Scientist: The target is a DUF4326 domain-containing protein from Pseudomonadota: MNEPTTPFRVQLRRTKGWRMPPNTVKVDRSTRWGNPHPLDAYPREWPVDERRQRAQADFRADLEAGRLDFTAADVRRELWGKNLACWCPLPKPGESDDCHAAVLLEIAGSAGSDLAPQAQKRPDSQDRTTDQ

The starting design is a 64-residue minibinder: PKLTYKELLDFVENEGKASDKYDFYEIIDRILVKTGYYSNENFKKYNDEIDEMVDKIGKELGYL

Predicted starting complex, target first:
């Protein structure tokens, strides 16, 4: 059965027989798409999950501020429709993905990505009409 | 040139501390790409010899 697939996050694995799924781009720190914030830059007493969450937040801030070697437009152009692979563990069901790849998926797959930038919408359960 | 256990261990130790096993695997991958043993287009290829060294190093350093 051929159904359109929503791009998803892939966990890279180093096990025998594992293969990258088709239509998948590697976005770890060995590529241009990597998060420049290594986890060991954060306090070692923090849980690793907290370090990943903070590294993701710092990555998002860098992308929004234009501090990366690529832009949101580059992400939309080159990563649209692609699964994105990184080493970070996948989130448990119902949990947010702490990987920067989730930020890239969000930017590349936004429903209005082929439209002019829109007025910012609230992230809560507000009406989908444009906020002022 | 062939990558030796000692060379890979030295590279890993110079990259800083991994925070967990997943971070360790990313550090390994960065080393292999940076040193030319893999390209990102060649990542799909499995290499038993390197994977055995990675497993041994990860266990020795406490990441695996």
């Amino acid at each position: 059965m051929n159904e359109p697939t929503t791009p998803f996050r892939v966990q890279l694995r180093r096990t025998k027989g594992w293969r990258m799924p088709p239509n998948t781009v590697k976005v770890d720190r060995s590529t241009r798409w990597g998060n420049p914030h290594p986890l060991d830059a954060y306090p070692r007493e923090w849980p690793v999950d907290e370090r990943r969450q903070r590294a993701q937040a710092d990555f998002r801030a860098d992308l929004e501020a234009g501090r990366l070697d690529f832009t949101a437009a580059d992400v939309r152009r080159e990563l649209w429709g692609k699964n994105l692979a990184c080493w970070c563990p996948l989130p448990k069901p119902g949990e947010s993905d702490d990987c920067h790849a989730a930020v890239l998926l969000e930017i590349a797959g936004s429903a209005g990505s082929d439209l002019a930038p829109q007025a910012q919408k609230r992230p809560d359960s507000q009406d989908r009409t444009t906020d002022q | 040139p062939k990558l030796t256990y000692k060379e890979l261990l030295d590279f890993v130790e110079n990259e800083g501390k991994a925070s967990d096993k997943y971070d360790f695997y990313e550090i390994i991958d960065r080393i292999l790409v940076k040193t030319g043993y893999y390209s990102n287009e060649n990542f799909k290829k499995y290499n038993d010899e390197i994977d055995e060294m990675v497993d041994k190093i990860g266990k020795e350093l406490g990441y695996l």

Where do they meet?

Colleague: At a target surface rich in basic residues, including R14, K26, R29, R51 and R52, beside hydrophobic L12, W18, W87 and P89. The binder presents its second helix, the flanking loops and D51 of its third helix. Every structure and outcome here is computed, not measured.

Scientist: Taking the best design so far as the parent, where does the binder mutant Y22→D/I28→L stand?

Colleague: Far behind in predicted binding, with no reliable placement on the target. Both positions are in helix 2: Y22 rests against target P89, while I28 only grazes target R14. Aspartate is a poor substitute for a ring against proline, though either substitution could be responsible.

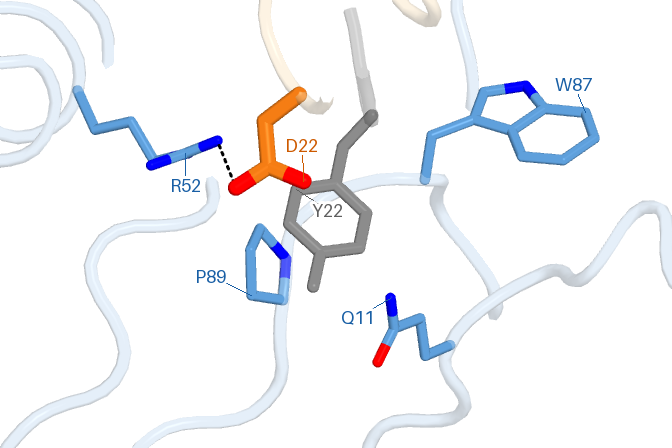
Binder Y22→D near target W87 and P89, with the old side chain gray, the new one orange and target residues blue. These views use one predicted model apiece and draw its polar contacts as dashes; the description keeps to bonds found in a majority of the models.

Scientist: Is binding worse or better with S19→E/I28→L?

Colleague: Much worse, by prediction, and again the complex is uncertain. In the parent, loop residue S19 lies against target L39 and V48 and hydrogen-bonds to target R51. Glutamate may crowd that spot, but I28→L appears in both mutants and is also suspect.

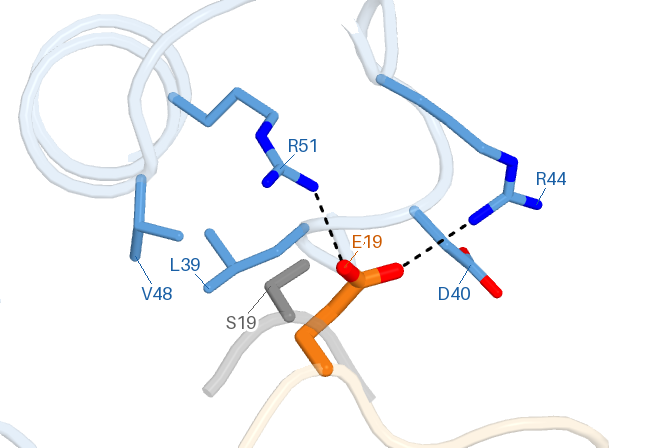
Binder S19→E near target L39, R44, V48 and R51.

Scientist: How would you classify D20→R/D23→E?

Colleague: As strongly affinity-reducing in the prediction, with no dependable pose. Binder D20, in the same loop, forms a salt bridge with target R52, which arginine would plausibly turn into repulsion. D23 in helix 2 only skims the target, but its share is unknown.

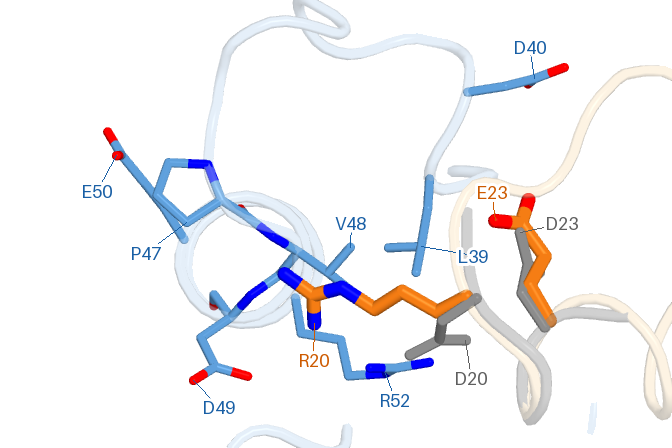
Binder D20→R/D23→E laid onto the parent's pose, near target L39, V48 and R52.

Scientist: Where does S19→E stand by itself?

Colleague: Behind the parent in modelled binding. The glutamate makes salt bridges with target R44 and R51 and stays against target L39, but no longer touches target V48, and binder V33 leaves target S30. Small serine apparently fits better, despite those charge pairs. The milder drop suggests that I28→L added harm earlier.

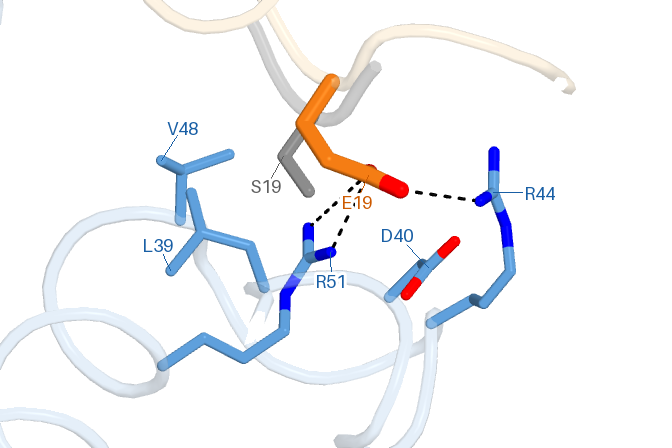
Binder S19→E among target L39, R44, V48 and R51.

Scientist: Does Y22→S make binding worse or better?

Colleague: It is predicted to be much worse. Serine still touches target P89 and adds a hydrogen bond to the backbone of target W87, but the binder shifts. Its E26, R30 and F43 lose packing with target D28, S30 and W18, respectively. I infer that tyrosine's bulk helps seat the whole helix.

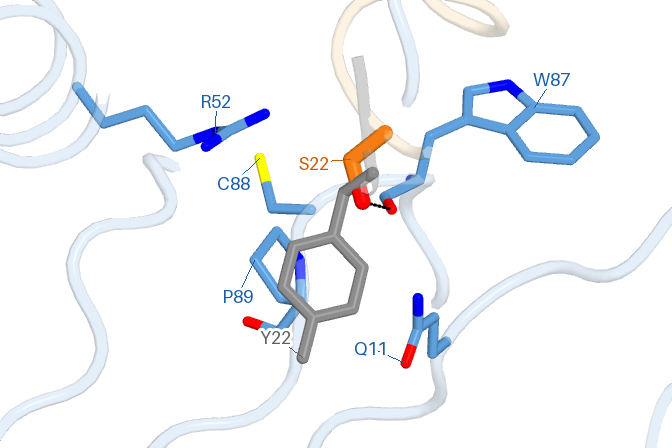
Binder Y22→S beside target W87, C88 and P89.

Scientist: Does E26→K/D51→A enhance affinity, reduce it or leave it alone?

Colleague: It sharply reduces predicted affinity and leaves the docking unresolved. Binder E26, in helix 2, lies against target D28, R29 and W87, engaging R29 through a salt bridge and a hydrogen bond to its backbone. Binder D51 pairs with target R14. Both acids vanish together, so the cost can't be divided.

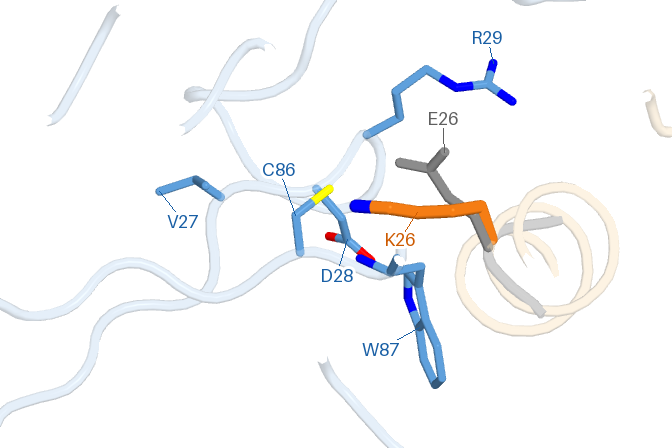
Binder E26→K laid onto the parent's pose, near target D28, R29 and W87.

Scientist: How does Y22→E/D23→N compare with the parent?

Colleague: It falls far behind in computed binding, without a trustworthy pose. Binder D23 has little contact to lose, whereas glutamate at 22 removes the ring from target P89. That fits the serine result, though D23→N may contribute.

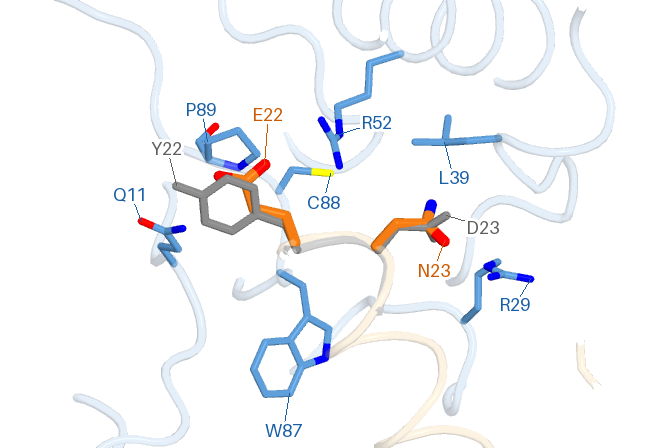
Binder Y22→E/D23→N laid onto the parent's pose, near target R29, L39, R52 and P89.

Scientist: Is binding better or worse with D20→I/I27→Q?

Colleague: Much worse, as modelled. Isoleucine trades the salt bridge with target R52 for contact with target L39. Binder S19 leaves L39 and bonds to target D40, an acid that binder D23 now approaches. Position 27 has no lasting target contact either way, although a polar residue there might unsettle the binder's fold.

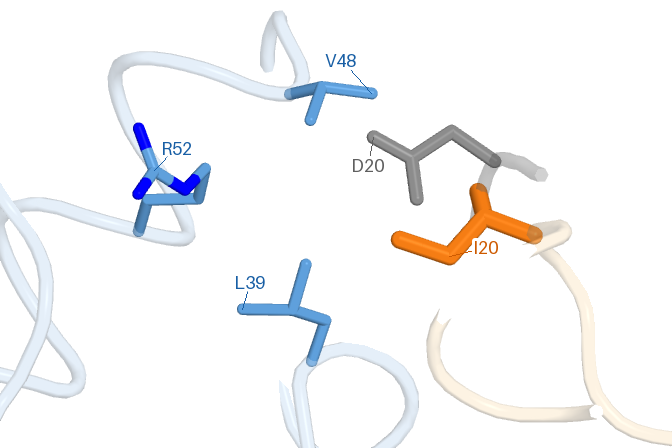
Binder D20→I near target L39, V48 and R52.

Scientist: How would you class D29→H/Y46→Q?

Colleague: As affinity-enhancing in the prediction, so it becomes the parent. Binder D29, in helix 2, has salt bridges with target R14 and K26 but sits close to acidic target D28. Histidine hydrogen-bonds to K26 and stays against target W87, presumably without that repulsion. Meanwhile, loop position 46 gives up its packing on target T15 and K16. Either substitution could supply the gain.

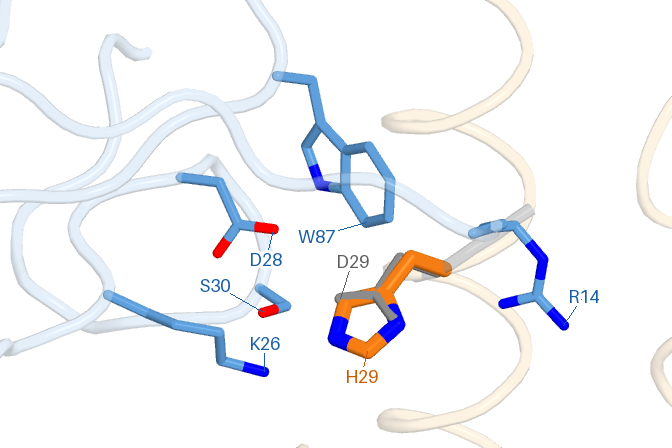
Binder D29→H among target R14, K26, D28 and W87.

Scientist: Where does L32→F stand against this parent?

Colleague: Far behind in predicted binding, with no convincing placement. Binder L32, in helix 2, only brushes target R14, so its contacts don't explain this. The larger ring may crowd the interface or the binder's own packing.

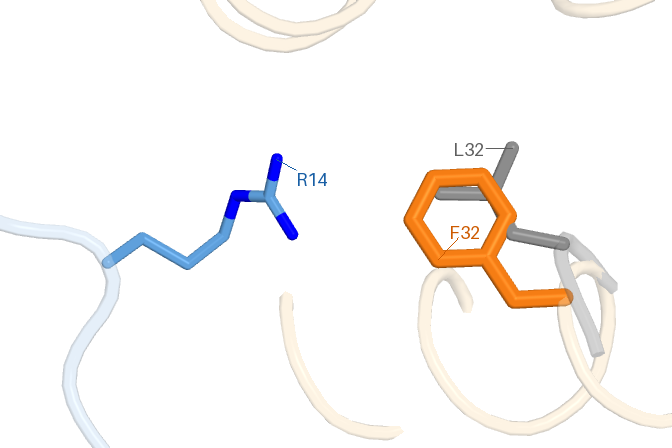
Binder L32→F laid onto the parent's pose, near target R14.

Scientist: Is H29→S/L32→T worse or better for binding?

Colleague: Worse, the prediction says. Serine hydrogen-bonds to target K26, D28 and S30 and still touches target W87, while threonine loses the faint contact with target R14. Binder Y22 gains W87, and binder D23 leaves target L39. The added hydrogen bonds may not repay the lost ring, or threonine may weaken the helix.

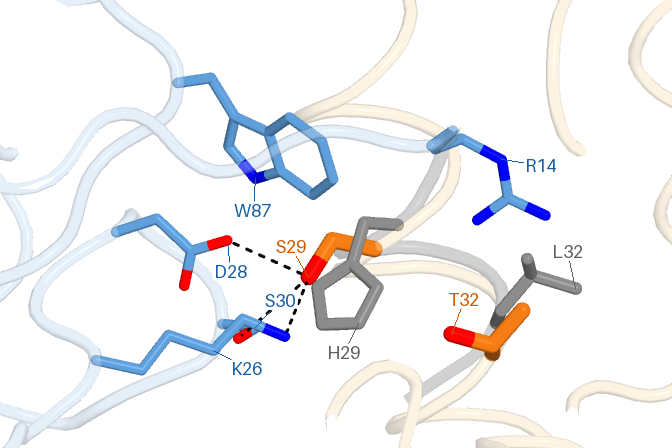
Binder H29→S/L32→T near target R14, K26, D28, S30 and W87.

Scientist: Which class does Y22→L/F43→Y fall into?

Colleague: Strongly affinity-reducing, by prediction, and the pose is unreliable. Besides removing the ring beside target P89, it alters binder loop residue F43, which nestles against target L12, W18 and W87. A hydroxyl may be unwelcome in that hydrophobic pocket, but changing Y22 could suffice.

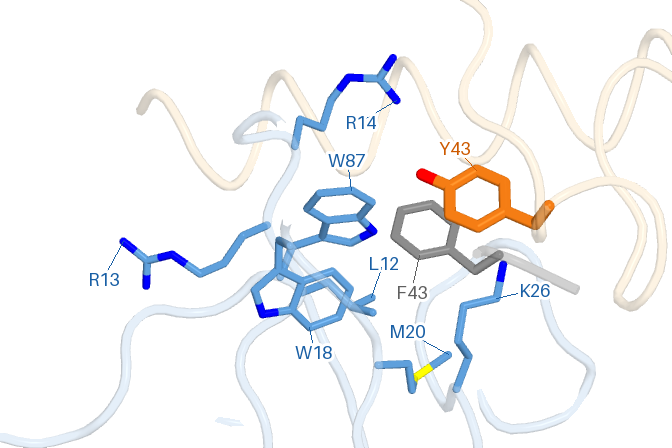
Binder F43→Y laid onto the parent's pose, among target L12, W18, M20 and W87.

Scientist: Where does Y38→F/K44→V stand?

Colleague: About level in predicted binding, and the parent stays. Both are loop positions. Phenylalanine loses Y38's hydrogen bond to target R14, while valine just reaches target W18, where lysine had no regular contact. Binder H29 also gains packing with target K26, and the backbone of binder K17 lets go of target D40. These changes may be minor or may cancel.

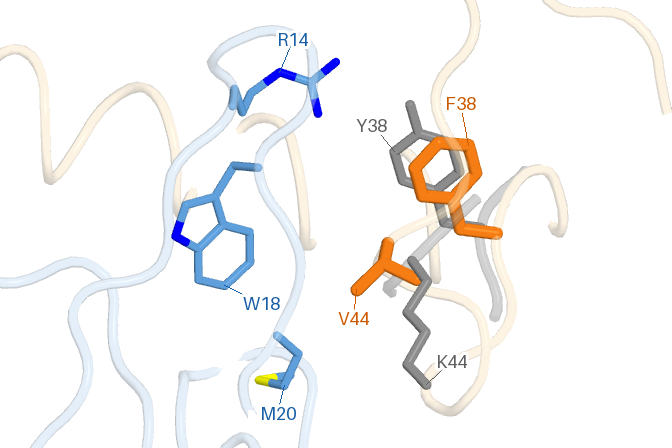
Binder Y38→F/K44→V near target R14, W18 and M20.

Scientist: Does R30→M/F43→L bind worse or better?

Colleague: Much worse in the prediction, with no credible pose. Binder R30, in helix 2, lies along target R29 despite their like charges. Methionine would remove that repulsion, but leucine at 43 probably fills the pocket beside target W18 and W87 less well. Neither effect is isolated.

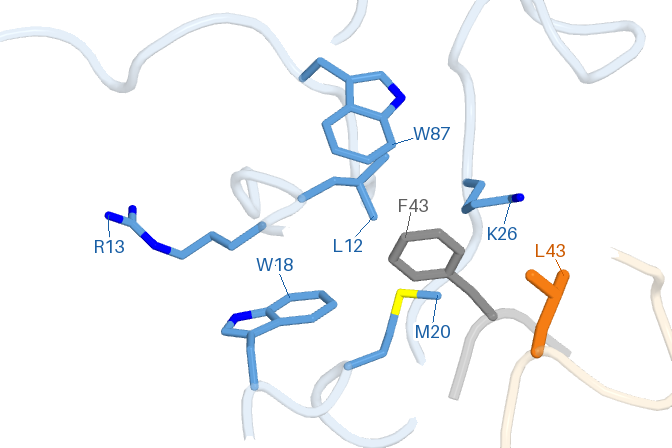
Binder F43→L laid onto the parent's pose, among target L12, W18, M20 and W87.

Scientist: Is K44→D affinity-enhancing, affinity-reducing or neutral?

Colleague: Affinity-enhancing, as computed, and it is carried forward. Unlike lysine, aspartate settles against target R19 and M20 and hydrogen-bonds to the M20 backbone. Binder Y38 and F43 now pack against target R14, which F43's backbone also bonds to, while binder Y25 moves off it. A short hydrogen-bond acceptor seems to anchor this loop, something valine's side chain cannot offer.

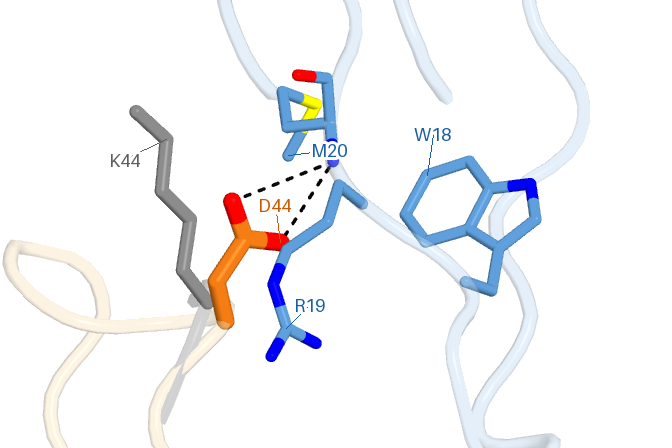
Binder K44→D beside target W18, R19 and M20.

Scientist: How does I50→V compare with that parent?

Colleague: Roughly level in modelled binding, so I50 stays. Neither side chain at this helix 3 position keeps contact with the target. Binder Y38 loses its contacts with target R14, and binder F43 with target M20, without evident cost.

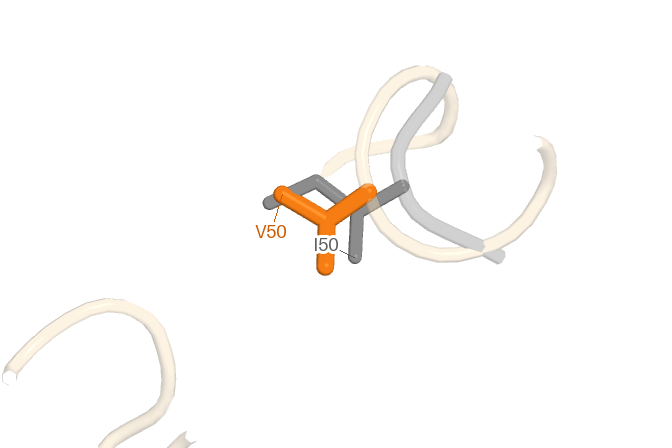
Binder I50→V, with no target residue close enough to draw.

Scientist: Is binding worse or better with H29→F/L64→I?

Colleague: Better, by prediction, making this the parent. Phenylalanine gives up histidine's contacts with target K26 and lies against target R14 and W87, which both offer flat surfaces to an aromatic ring. Binder D20 and Y38 lose packing with target V48 and R14, respectively. Terminal residue 64 stays off the target, so F29 is the likelier cause, though it isn't tested alone.

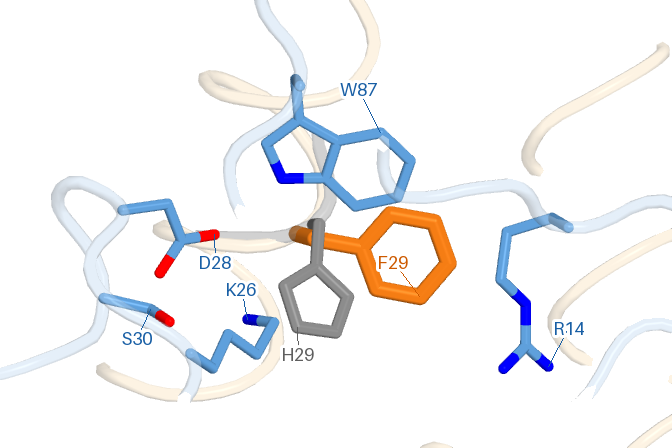
Binder H29→F among target R14, K26, D28 and W87.

Scientist: How would you classify K17→R/Y38→K?

Colleague: As strongly affinity-reducing in the prediction. Loop position 17 remains positive beside target R44, now pressing against it, and gains a backbone bond to target D40. Lysine at 38 loses the hydrogen bond to target R14. Binder Y25 and V54 meet R14 as F43 leaves it, and binder N40 releases target K26. Since the Y38→F mutant holds level, I suspect the new basic side chains more than the missing hydroxyl.

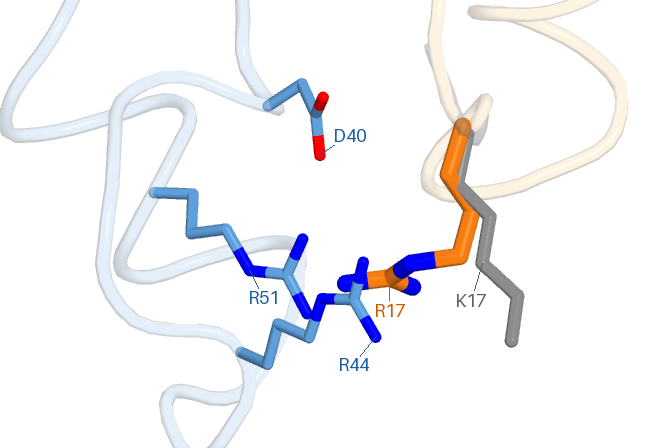
Binder K17→R near target D40, R44 and R51.

Scientist: Where does Y25→W/V33→L stand?

Colleague: Behind the parent in predicted binding. Both are in helix 2. Tryptophan meets target W87 as tyrosine does, but leucine only skims target K26 and S30, where valine rests against S30. Binder E26 and R30 lose packing with target D28 and S30, despite new contacts with target V48 and R14. The extra bulk may hold the helix slightly away.

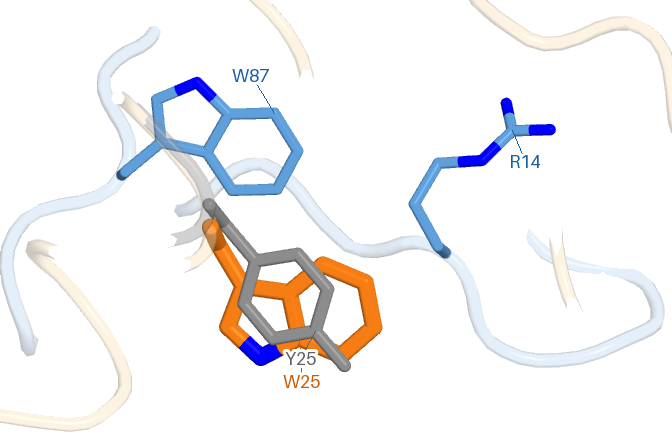
Binder Y25→W near target R14 and W87.

Scientist: Which design comes out best overall?

Colleague: The one carrying D29→F/K44→D/Y46→Q/L64→I. Its predicted binding is far better than the starting design's, and its modelled interface is confident. Its sequence is: PKLTYKELLDFVENEGKASDKYDFYEIIFRILVKTGYYSNENFDKQNDEIDEMVDKIGKELGYI

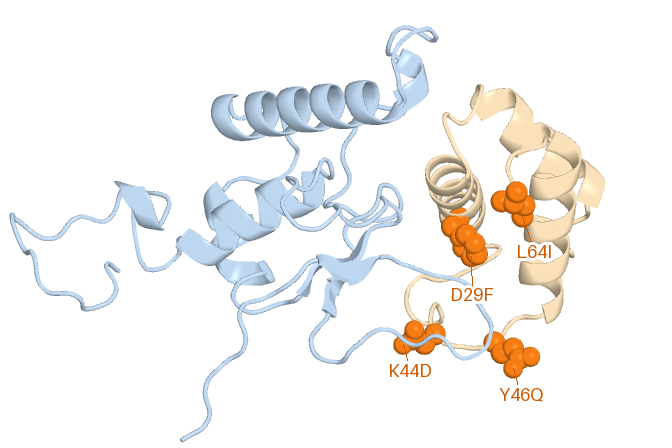
The whole final complex, with the target pale blue, the binder pale orange and side chains that differ from the start as orange spheres.

Scientist: So what does this target want from a binder?

Colleague: The predictions favor aromatic rings on its hydrophobic patches: binder Y22 on target P89, Y25 on target W87, F29 between target R14 and W87, and F43 in the pocket around target L12, W18, M20 and W87. Around them they favor acids: binder D20 at target R52, E26 at target R29, D51 at target R14, and D44 at the target M20 backbone. Small polar side chains complete the interface, with binder S19 bonding to target R51 and N40 to target K26 and S30.

The clearest things to avoid are shrinking Y22 to serine, putting phenylalanine at 32 and glutamate at 19, each unfavorable alone. Paired substitutions also caution against replacing F43, removing those acids, adding positive charge and enlarging 25 or 33. Extra salt bridges or hydrogen bonds don't guarantee better predicted binding here; the side chain also has to fit.